The target was a glyoxalase-like domain-containing protein from Actinomycetes.

Target sequence: MGVFIGAVVLHTPDPGGASEFWRGALGYDAATSNADFLHPPEWHPPSGSRAEHGAPHVHLDGGDATHLDLWVDADSDLETEVARLIALGARRVEWTYAEGADHVVLEAPDGTLLCVIP

Starting nanobody, numbered sequentially along the chain: EVQLQASGGGLVQAGGSLRLSCAASGRTSSRYRTAWFRQAPGKEREFVTAIILSSGSTSYTDSVKGRFTISRDNAKNTVYLEMNSLKPEDTAVYYCATVYTPYSSRYRSPSAYEYWGQGTQVTVSS

Co-folded model of the target and the binder:
């Protein structure tokens, strides 16, 4: 139940240099086709459950501000979790969603941006 | 790692149709967002359409809405692009790409995608 951190998205104007540093610092591997995506060694895609996910991934992004990608656990749904997070003190923020987007962006009480991903 | 194989390109007359396939192998998951990009000669790779494999949620660039349809068959680990009413302006190499954590505000940028297939050429003659 609930949400878990699927990825930490780090803003950087230099994804290449950041990738080299974070791979070394964390012992992570980069995705074969795009070194902006870092994952634990021996990682495999989870079935959507917290228990199977393992350690968070790291995504290096030249555009978006640093934020957490919160994945909805397999036994829950987006609407339930967004309502629960708002009840805990998160708030919706003004956000330009692209067409077809089905995630919700919230701000935690401390200002941390959260992408809640169904 | 995930490997993607794009196929189905070819030469077609304006007004015609084609169906592209993007077959995935390796460590696949329904949490991926899979997109089609295209690159015409002398231009940058541009976003065409994307689908989130778990929900089926889609997005399209304006110039293809109503003409192109993205779909998926998760049992076959394959994403399709059905292209109808093709125009010469649709001529390009089409690439499929995928990303495990499907959300960046830059999801229409190539930099938002982890794995890329080889391109397949689509040529639309007038």
């Amino acid at each position: 139940m609930g949400v878990f951190i699927g990825a930490v998205v780090l803003h950087t104007p230099d994804p290449g240099g950041a990738s080299e540093f974070w791979r070394g610092a964390l012992g992570y591997d980069a995705a074969t086709s795009n070194a902006d995506f870092l994952h634990p060694p021996e990682w495999h895609p989870p079935s959507g459950s917290r228990a199977e996910h393992g350690a968070p991934h790291v995504h290096l992004d030249g555009g978006d501000a640093t934020h957490l990608d919160l994945w909805v656990d397999a036994d829950s749904d987006l609407e339930t979790e967004v309502a629960r997070l708002i009840a805990l003190g998160a708030r919706r923020v003004e956000w330009t969603y692209a067409e077809g987007a089905d995630h919700v962006v919230l701000e935690a009480p401390d200002g941390t941006l959260l992408c809640v991903i169904p | 790692e995930v490997q993607l194989q794009a196929s189905g390109g070819g030469l077609v007359q304006a007004g015609g149709s084609l169906r592209l396939s993007c077959a995935a192998s390796g460590r696949t998951s329904s949490r991926y967002r899979t997109a089609w990009f295209r690159q015409a000669p002398g231009k940058e790779r541009e976003f065409v359409t994307a689908i989130i494999l778990s929900s089926g949620s889609t997005s399209y660039t304006d110039s293809v809405k109503g003409r192109f349809t993205i779909s998926r068959d998760n049992a076959k680990n394959t994403v399709y692009l059905e292209m109808n009413s093709l125009k010469p302006e649709d001529t390009a190499v089409y690439y499929c790409a995928t990303v495990y954590t499907p959300y960046s505000s830059r999801y229409r940028s190539p930099s938002a995608y982890e794995y890329w297939g080889q391109g397949t050429q689509v040529t639309v003659s007038s």

All the structures and binding effects that follow came from computation, and none was measured.

The first variant, Y32L/Y103L/E114W, was a poorer predicted binder than the starting nanobody, which remained the reference. Originally, Y32 in CDR1 rested on target P45. In CDR3, Y103 lay against target H103 and I117, and E114 against target A31 and F37. The variant could not be placed reliably on the target, so it was unclear whether the loss of the aromatic rings or the added bulk at 114 was responsible.

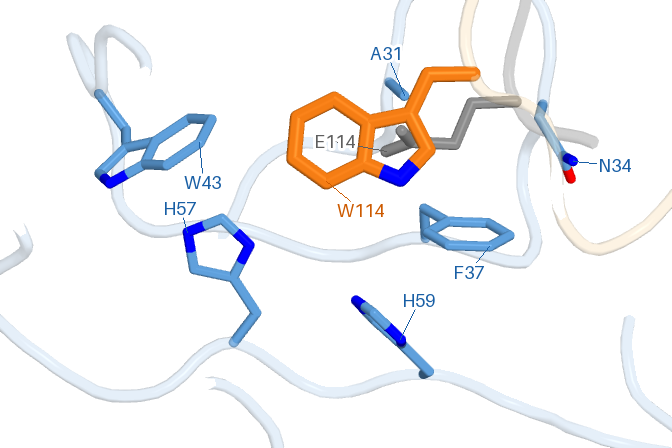
E114W is shown near target A31, F37 and W43, with the old side chain gray, the new one orange and target residues blue. The close-ups each come from a single predicted structure, whose polar contacts are dashed; the text goes by what most predictions agree on, which may be fewer bonds.

Y100E/S111R, both in CDR3, was predicted to strengthen binding. The binder's Y100 had touched target W43, P45, P46, H57 and W71, whereas the glutamate kept only W71, so that broad aromatic contact was apparently dispensable. At 111, arginine preserved the backbone hydrogen bond to target N34 and added a salt bridge to target D36. Binder Y107 also gained a hydrogen bond to target E99. The new charge pair was a plausible source of the gain, although neither mutation was tried alone. Both were carried forward in the new reference.

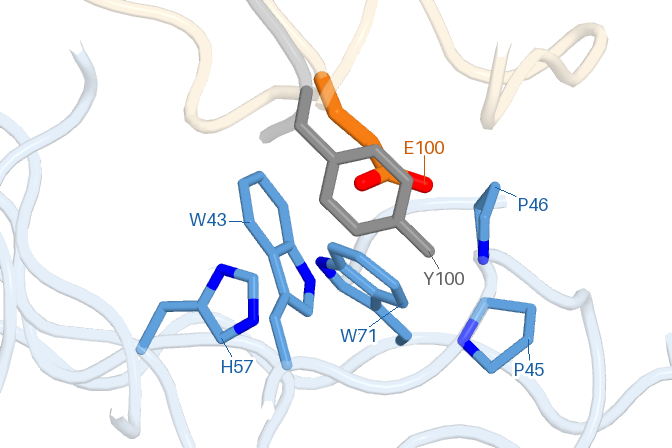
Y100E is shown with target W43, P45, P46, H57 and W71.

With V99D/Y115R, predicted binding was much weaker. These CDR3 positions had made nonpolar contacts, V99 with target F37 and Y115 with target A31. No dependable model of the complex emerged. A charge is costly to bury against such side chains, which may have explained the result, and the reference was kept.

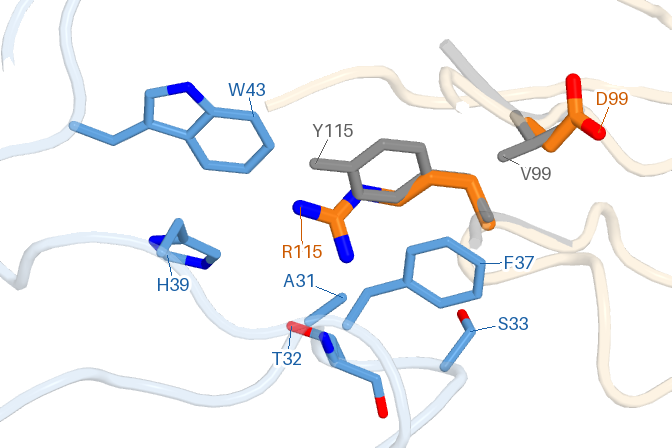
V99D and Y115R are overlaid on the earlier pose, near target A31, S33 and F37.

P102F/Y103N lowered predicted affinity and was set aside. In the reference, binder P102 had no consistent partner, while Y103 hydrogen-bonded to target D102 and lay against target H103 and I117. The new phenylalanine only grazed those last two residues. The asparagine hydrogen-bonded to target H103 and touched C115, but lost D102 and I117. Binder S104 and Y107 also lost hydrogen bonds, to target D61 and E99 respectively. A ring at 102 seemed a poor substitute for the tyrosine next door.

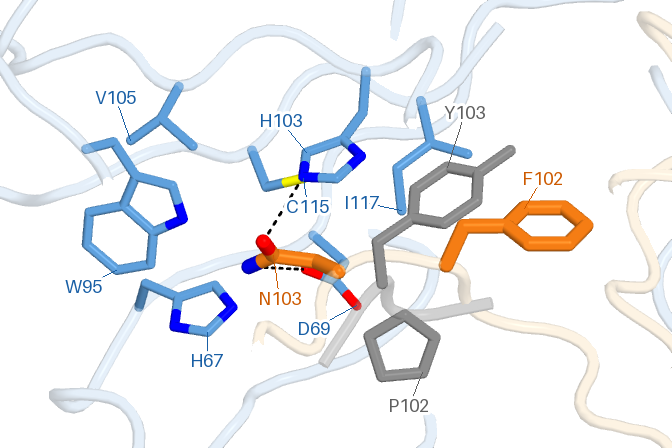
P102F and Y103N are shown with target H103, C115 and I117.

Y103W/A112D also gave a poorer predicted binder, leaving the reference in place. Tryptophan kept the contact with target H103, but shifted toward target G100 and A101, hydrogen-bonding to the G100 backbone in place of D102. Binder A112, in CDR3, had only brushed target N34 and F37, and the aspartate put a negative charge close to target D61. Repulsion there, the altered fit at 103, or both could have accounted for the loss.

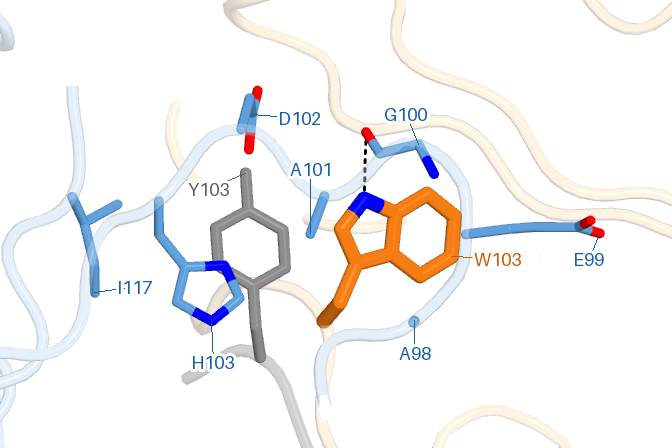
Y103W is shown beside target G100, A101, D102 and H103.

For S59N/T101E/E114M, predicted binding was much stronger. In CDR3, T101 had made only glancing contact with target D69 and W71. The longer glutamate reached A7, H57 and H59 on the target's strands and hydrogen-bonded to both histidines. Histidines can donate hydrogen bonds to a carboxylate, which may have outweighed the like charge of nearby target D69.

At 114, the glutamate had touched only target F37, while methionine, flexible and uncharged, fitted against A31, F37 and W43. In CDR2, S59N gave up a contact with target E99, and S54 gained a hydrogen bond to target D102. The contacts pointed to 101 and 114 as the likely contributors, without separating them. This variant became the reference, with all three mutations retained.

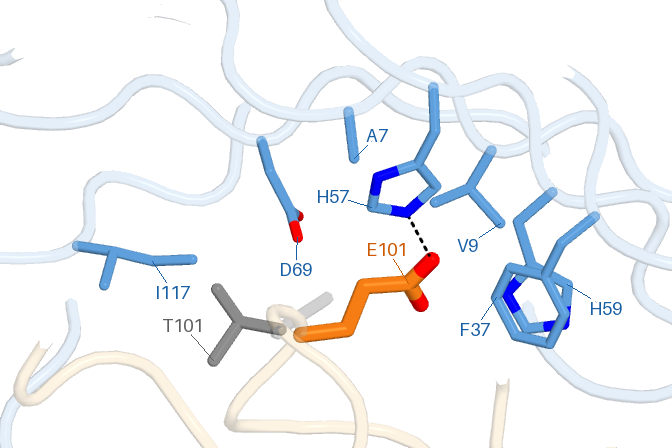
T101E is shown with target A7, H57, H59 and D69.

S104N/R106Y left predicted binding essentially unchanged. In CDR3, S104 had been at the edge of contact with target D61 and D64, and asparagine hydrogen-bonded to both. Tyrosine at 106 kept the arginine's contact with target G63 and extended it to D64. Meanwhile, binder S54 lost its bond to target D102. Hydrogen bonds to exposed aspartates compete with water, which may be why the additions brought no net benefit. The reference stayed as it was.

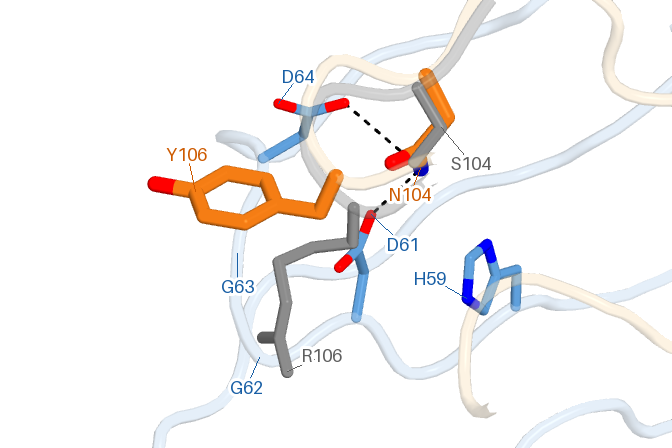
S104N and R106Y are shown with target D61, G63 and D64.

V99D/S104T was predicted to weaken binding sharply and was dropped. Binder V99 had been resting on target F37, and S104 had only weak contact with target D61 and D64, but the variant yielded no trustworthy pose for comparison. Since V99D had now appeared in two heavy losses with different partners, a charge beside F37 was the likelier cause, though an effect of the threonine could not be excluded.

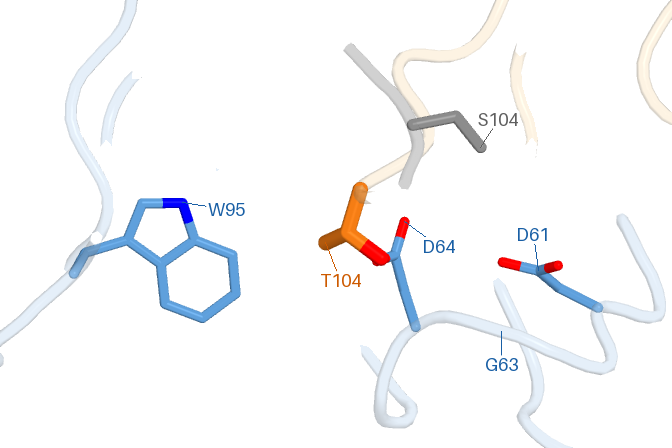
S104T is overlaid on the earlier pose, near target D61, G63 and D64.

Predicted affinity was lower for Y103W/S105H, so the reference held. Binder Y103 had hydrogen-bonded to both the side chain and backbone of target D102. Tryptophan again bonded to the target G100 backbone instead, and this time it also left target H103. Binder S105, in CDR3, had held target D64 through both its backbone and its hydroxyl. Histidine kept a side-chain bond to D64 and reached the backbone of target T96, but the bond from the binder's backbone disappeared. The new bonds apparently did not make up for the old ones.

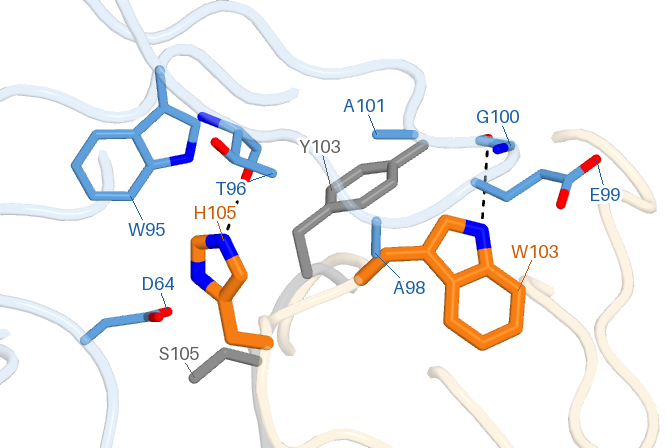
Y103W and S105H are shown with target D64, T96, G100 and A101.

R31L/Y103S/S105N was a far poorer predicted binder and was not kept. In CDR1, R31 had lain along target W71 and I117 while hydrogen-bonding to the backbones of V72 and P118. Leucine, shorter and without side-chain donors, found no lasting partner. The whole nanobody shifted: serine 103 left target A101, D102 and H103 for F37, and asparagine 105 left target D64 for L60 and D61. Removing several anchors together probably allowed that movement.

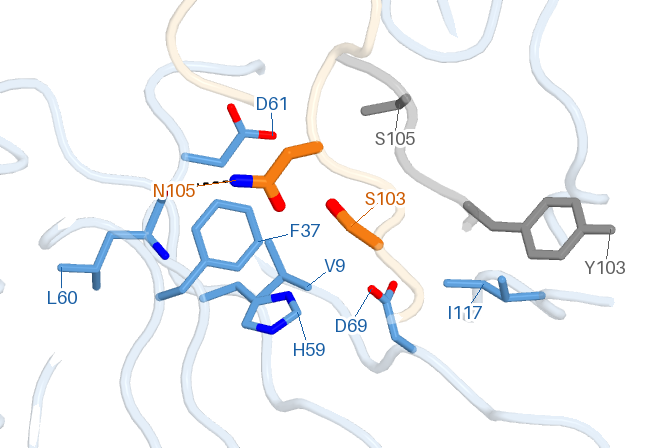
Y103S and S105N are shown with the old binder overlaid on the new pose, near target F37, L60 and D61.

With R27I/E100Q, predicted binding was about the same, and the reference was retained. R27, in CDR1, had touched target P45 and hydrogen-bonded to the P46 backbone, and isoleucine did neither. However, glutamine 100 kept the contact with target W71 and bonded to the P46 backbone, as did binder T28. Unlike glutamate, glutamine can donate a hydrogen bond to a backbone carbonyl, so compensation was plausible. Neither the arginine at 27 nor the negative charge at 100 appeared essential.

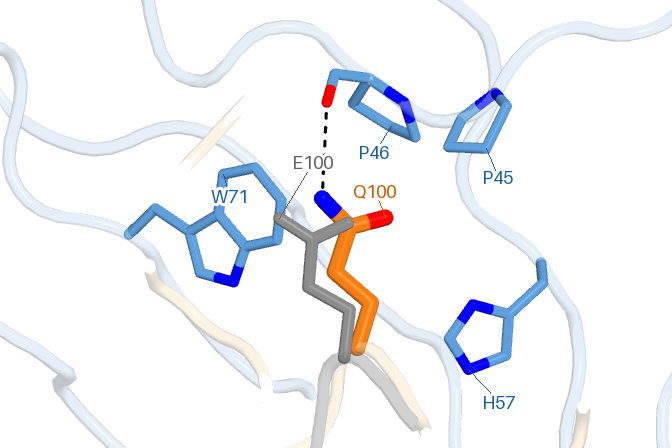
E100Q is shown with target P45, P46, H57 and W71.

Y103R/P110I reduced predicted binding and was left behind. The arginine stayed against target H103 and reached W95, Y97 and C115, but lost the tyrosine's hydrogen bonds to target D102. Despite its positive charge, it formed no salt bridge with that aspartate. At CDR3 position 110, proline and isoleucine alike only skimmed target N34. The contacts made 103 the likelier cause, although removing a proline could also have loosened the loop.

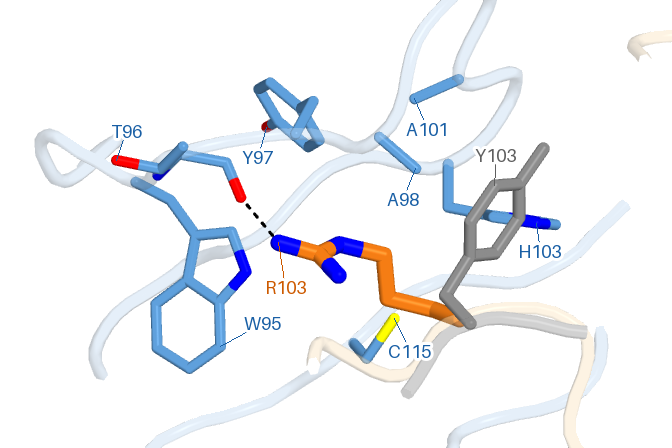
Y103R is shown with target W95, Y97, H103 and C115.

For S105N/A112F/M114R, predicted affinity was much lower, and the reference stood. The mutations replaced the serine that held target D64, enlarged an alanine close to target N34 and F37, and put a charge where methionine had met target A31, F37 and W43. Each was a plausible liability, but the modelled complex was too uncertain to distinguish among them.

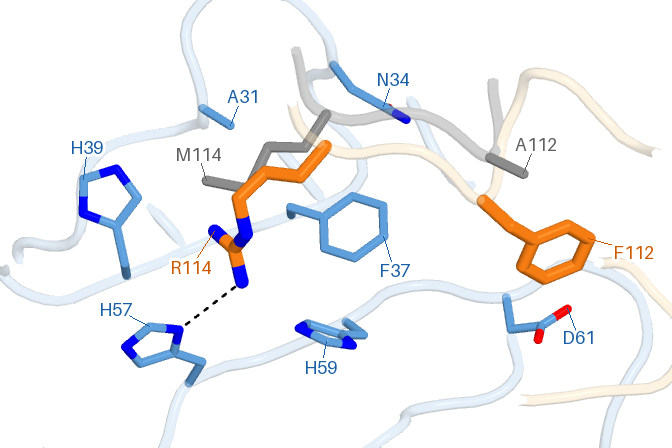
A112F and M114R are shown near target A31, N34 and F37.

Y103H/S105V/Y113T gave much weaker predicted binding and was also discarded. In the reference, Y103 bonded to target D102, S105 to target D64, and the backbone of Y113, in CDR3, to target N34. Histidine has a shorter reach than tyrosine and valine has no hydroxyl, so the first two attachments may have suffered. With no credible pose for the variant, that remained an inference.

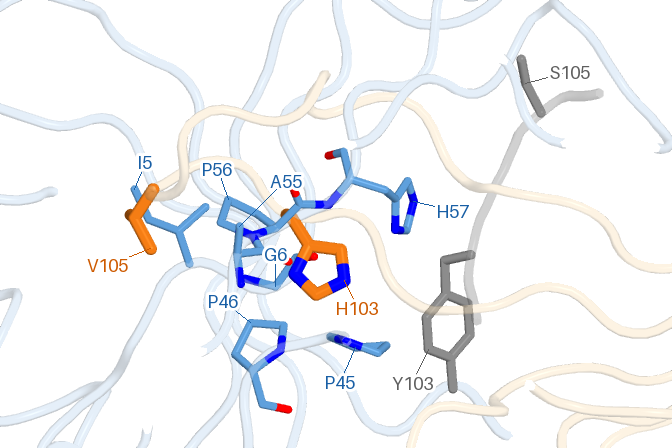
Y103H and S105V are overlaid on the earlier pose, with target P45, P46 and H57 among the residues drawn.

R27N/S54H/E101Y was predicted to weaken binding greatly. Asparagine 27 still touched target P45 but lost the bond to the P46 backbone, and histidine 54 lay against target P118 instead of bonding to D102. Tyrosine 101 contacted target V9, H59 and D69 and hydrogen-bonded to D64, giving up the glutamate's bonds to H57 and H59. The pose shifted, and binder M114 lost target W43. Earlier variants had lost those bonds at 27 and 54 without a net cost, which made E101Y the main suspect. The reference was not replaced.

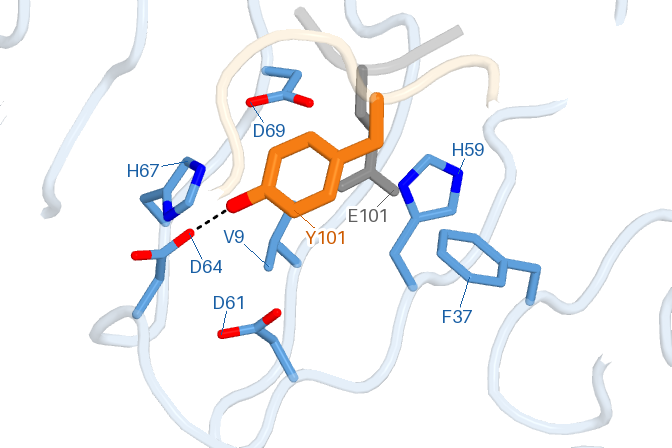
E101Y is shown with target V9, H59, D64 and D69.

The best design overall was therefore S59N/Y100E/T101E/S111R/E114M, a far better predicted binder than the starting nanobody, with a confidently modelled interface.

Final sequence: EVQLQASGGGLVQAGGSLRLSCAASGRTSSRYRTAWFRQAPGKEREFVTAIILSSGSTNYTDSVKGRFTISRDNAKNTVYLEMNSLKPEDTAVYYCATVEEPYSSRYRSPRAYMYWGQGTQVTVSS

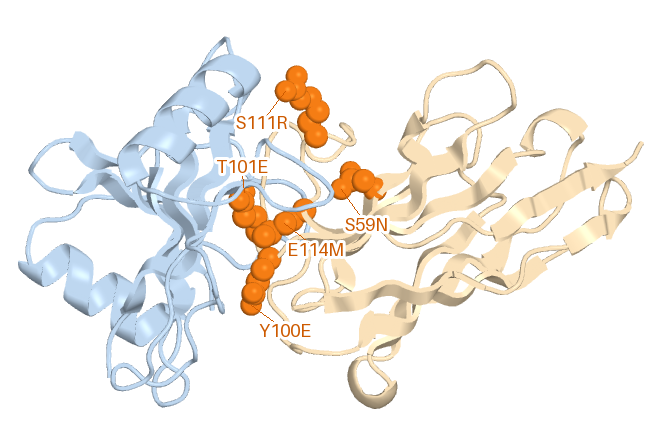
The final complex is shown with the target pale blue, the binder pale orange and the side chains that differ from the start as orange spheres.

For this target, the predictions favored an interface carried mainly by the binder's CDR3, though every mutation was judged in combination with others. They favored glutamate at 101 to reach target H57 and H59, and arginine at 111 to pair with target D36. Around target F37 they favored nonpolar side chains, with valine at 99 and a flexible methionine at 114. Tyrosine at 103 suited target D102 and H103, and serine at 105 suited target D64, since every variant replacing either had weaker predicted binding. In CDR1, arginine at 31 offered a long side chain with hydrogen-bond donors for the target's backbone at V72 and P118.

There appeared to be more freedom at binder positions 27, 100, 104 and 106. The changes to avoid, on these predictions, were a charge at 99, arginine or tryptophan at 114, an acidic or bulky residue at 112, and any substitution that traded away the hydrogen bonds made by 101, 103 and 105, even when it offered new contacts in return.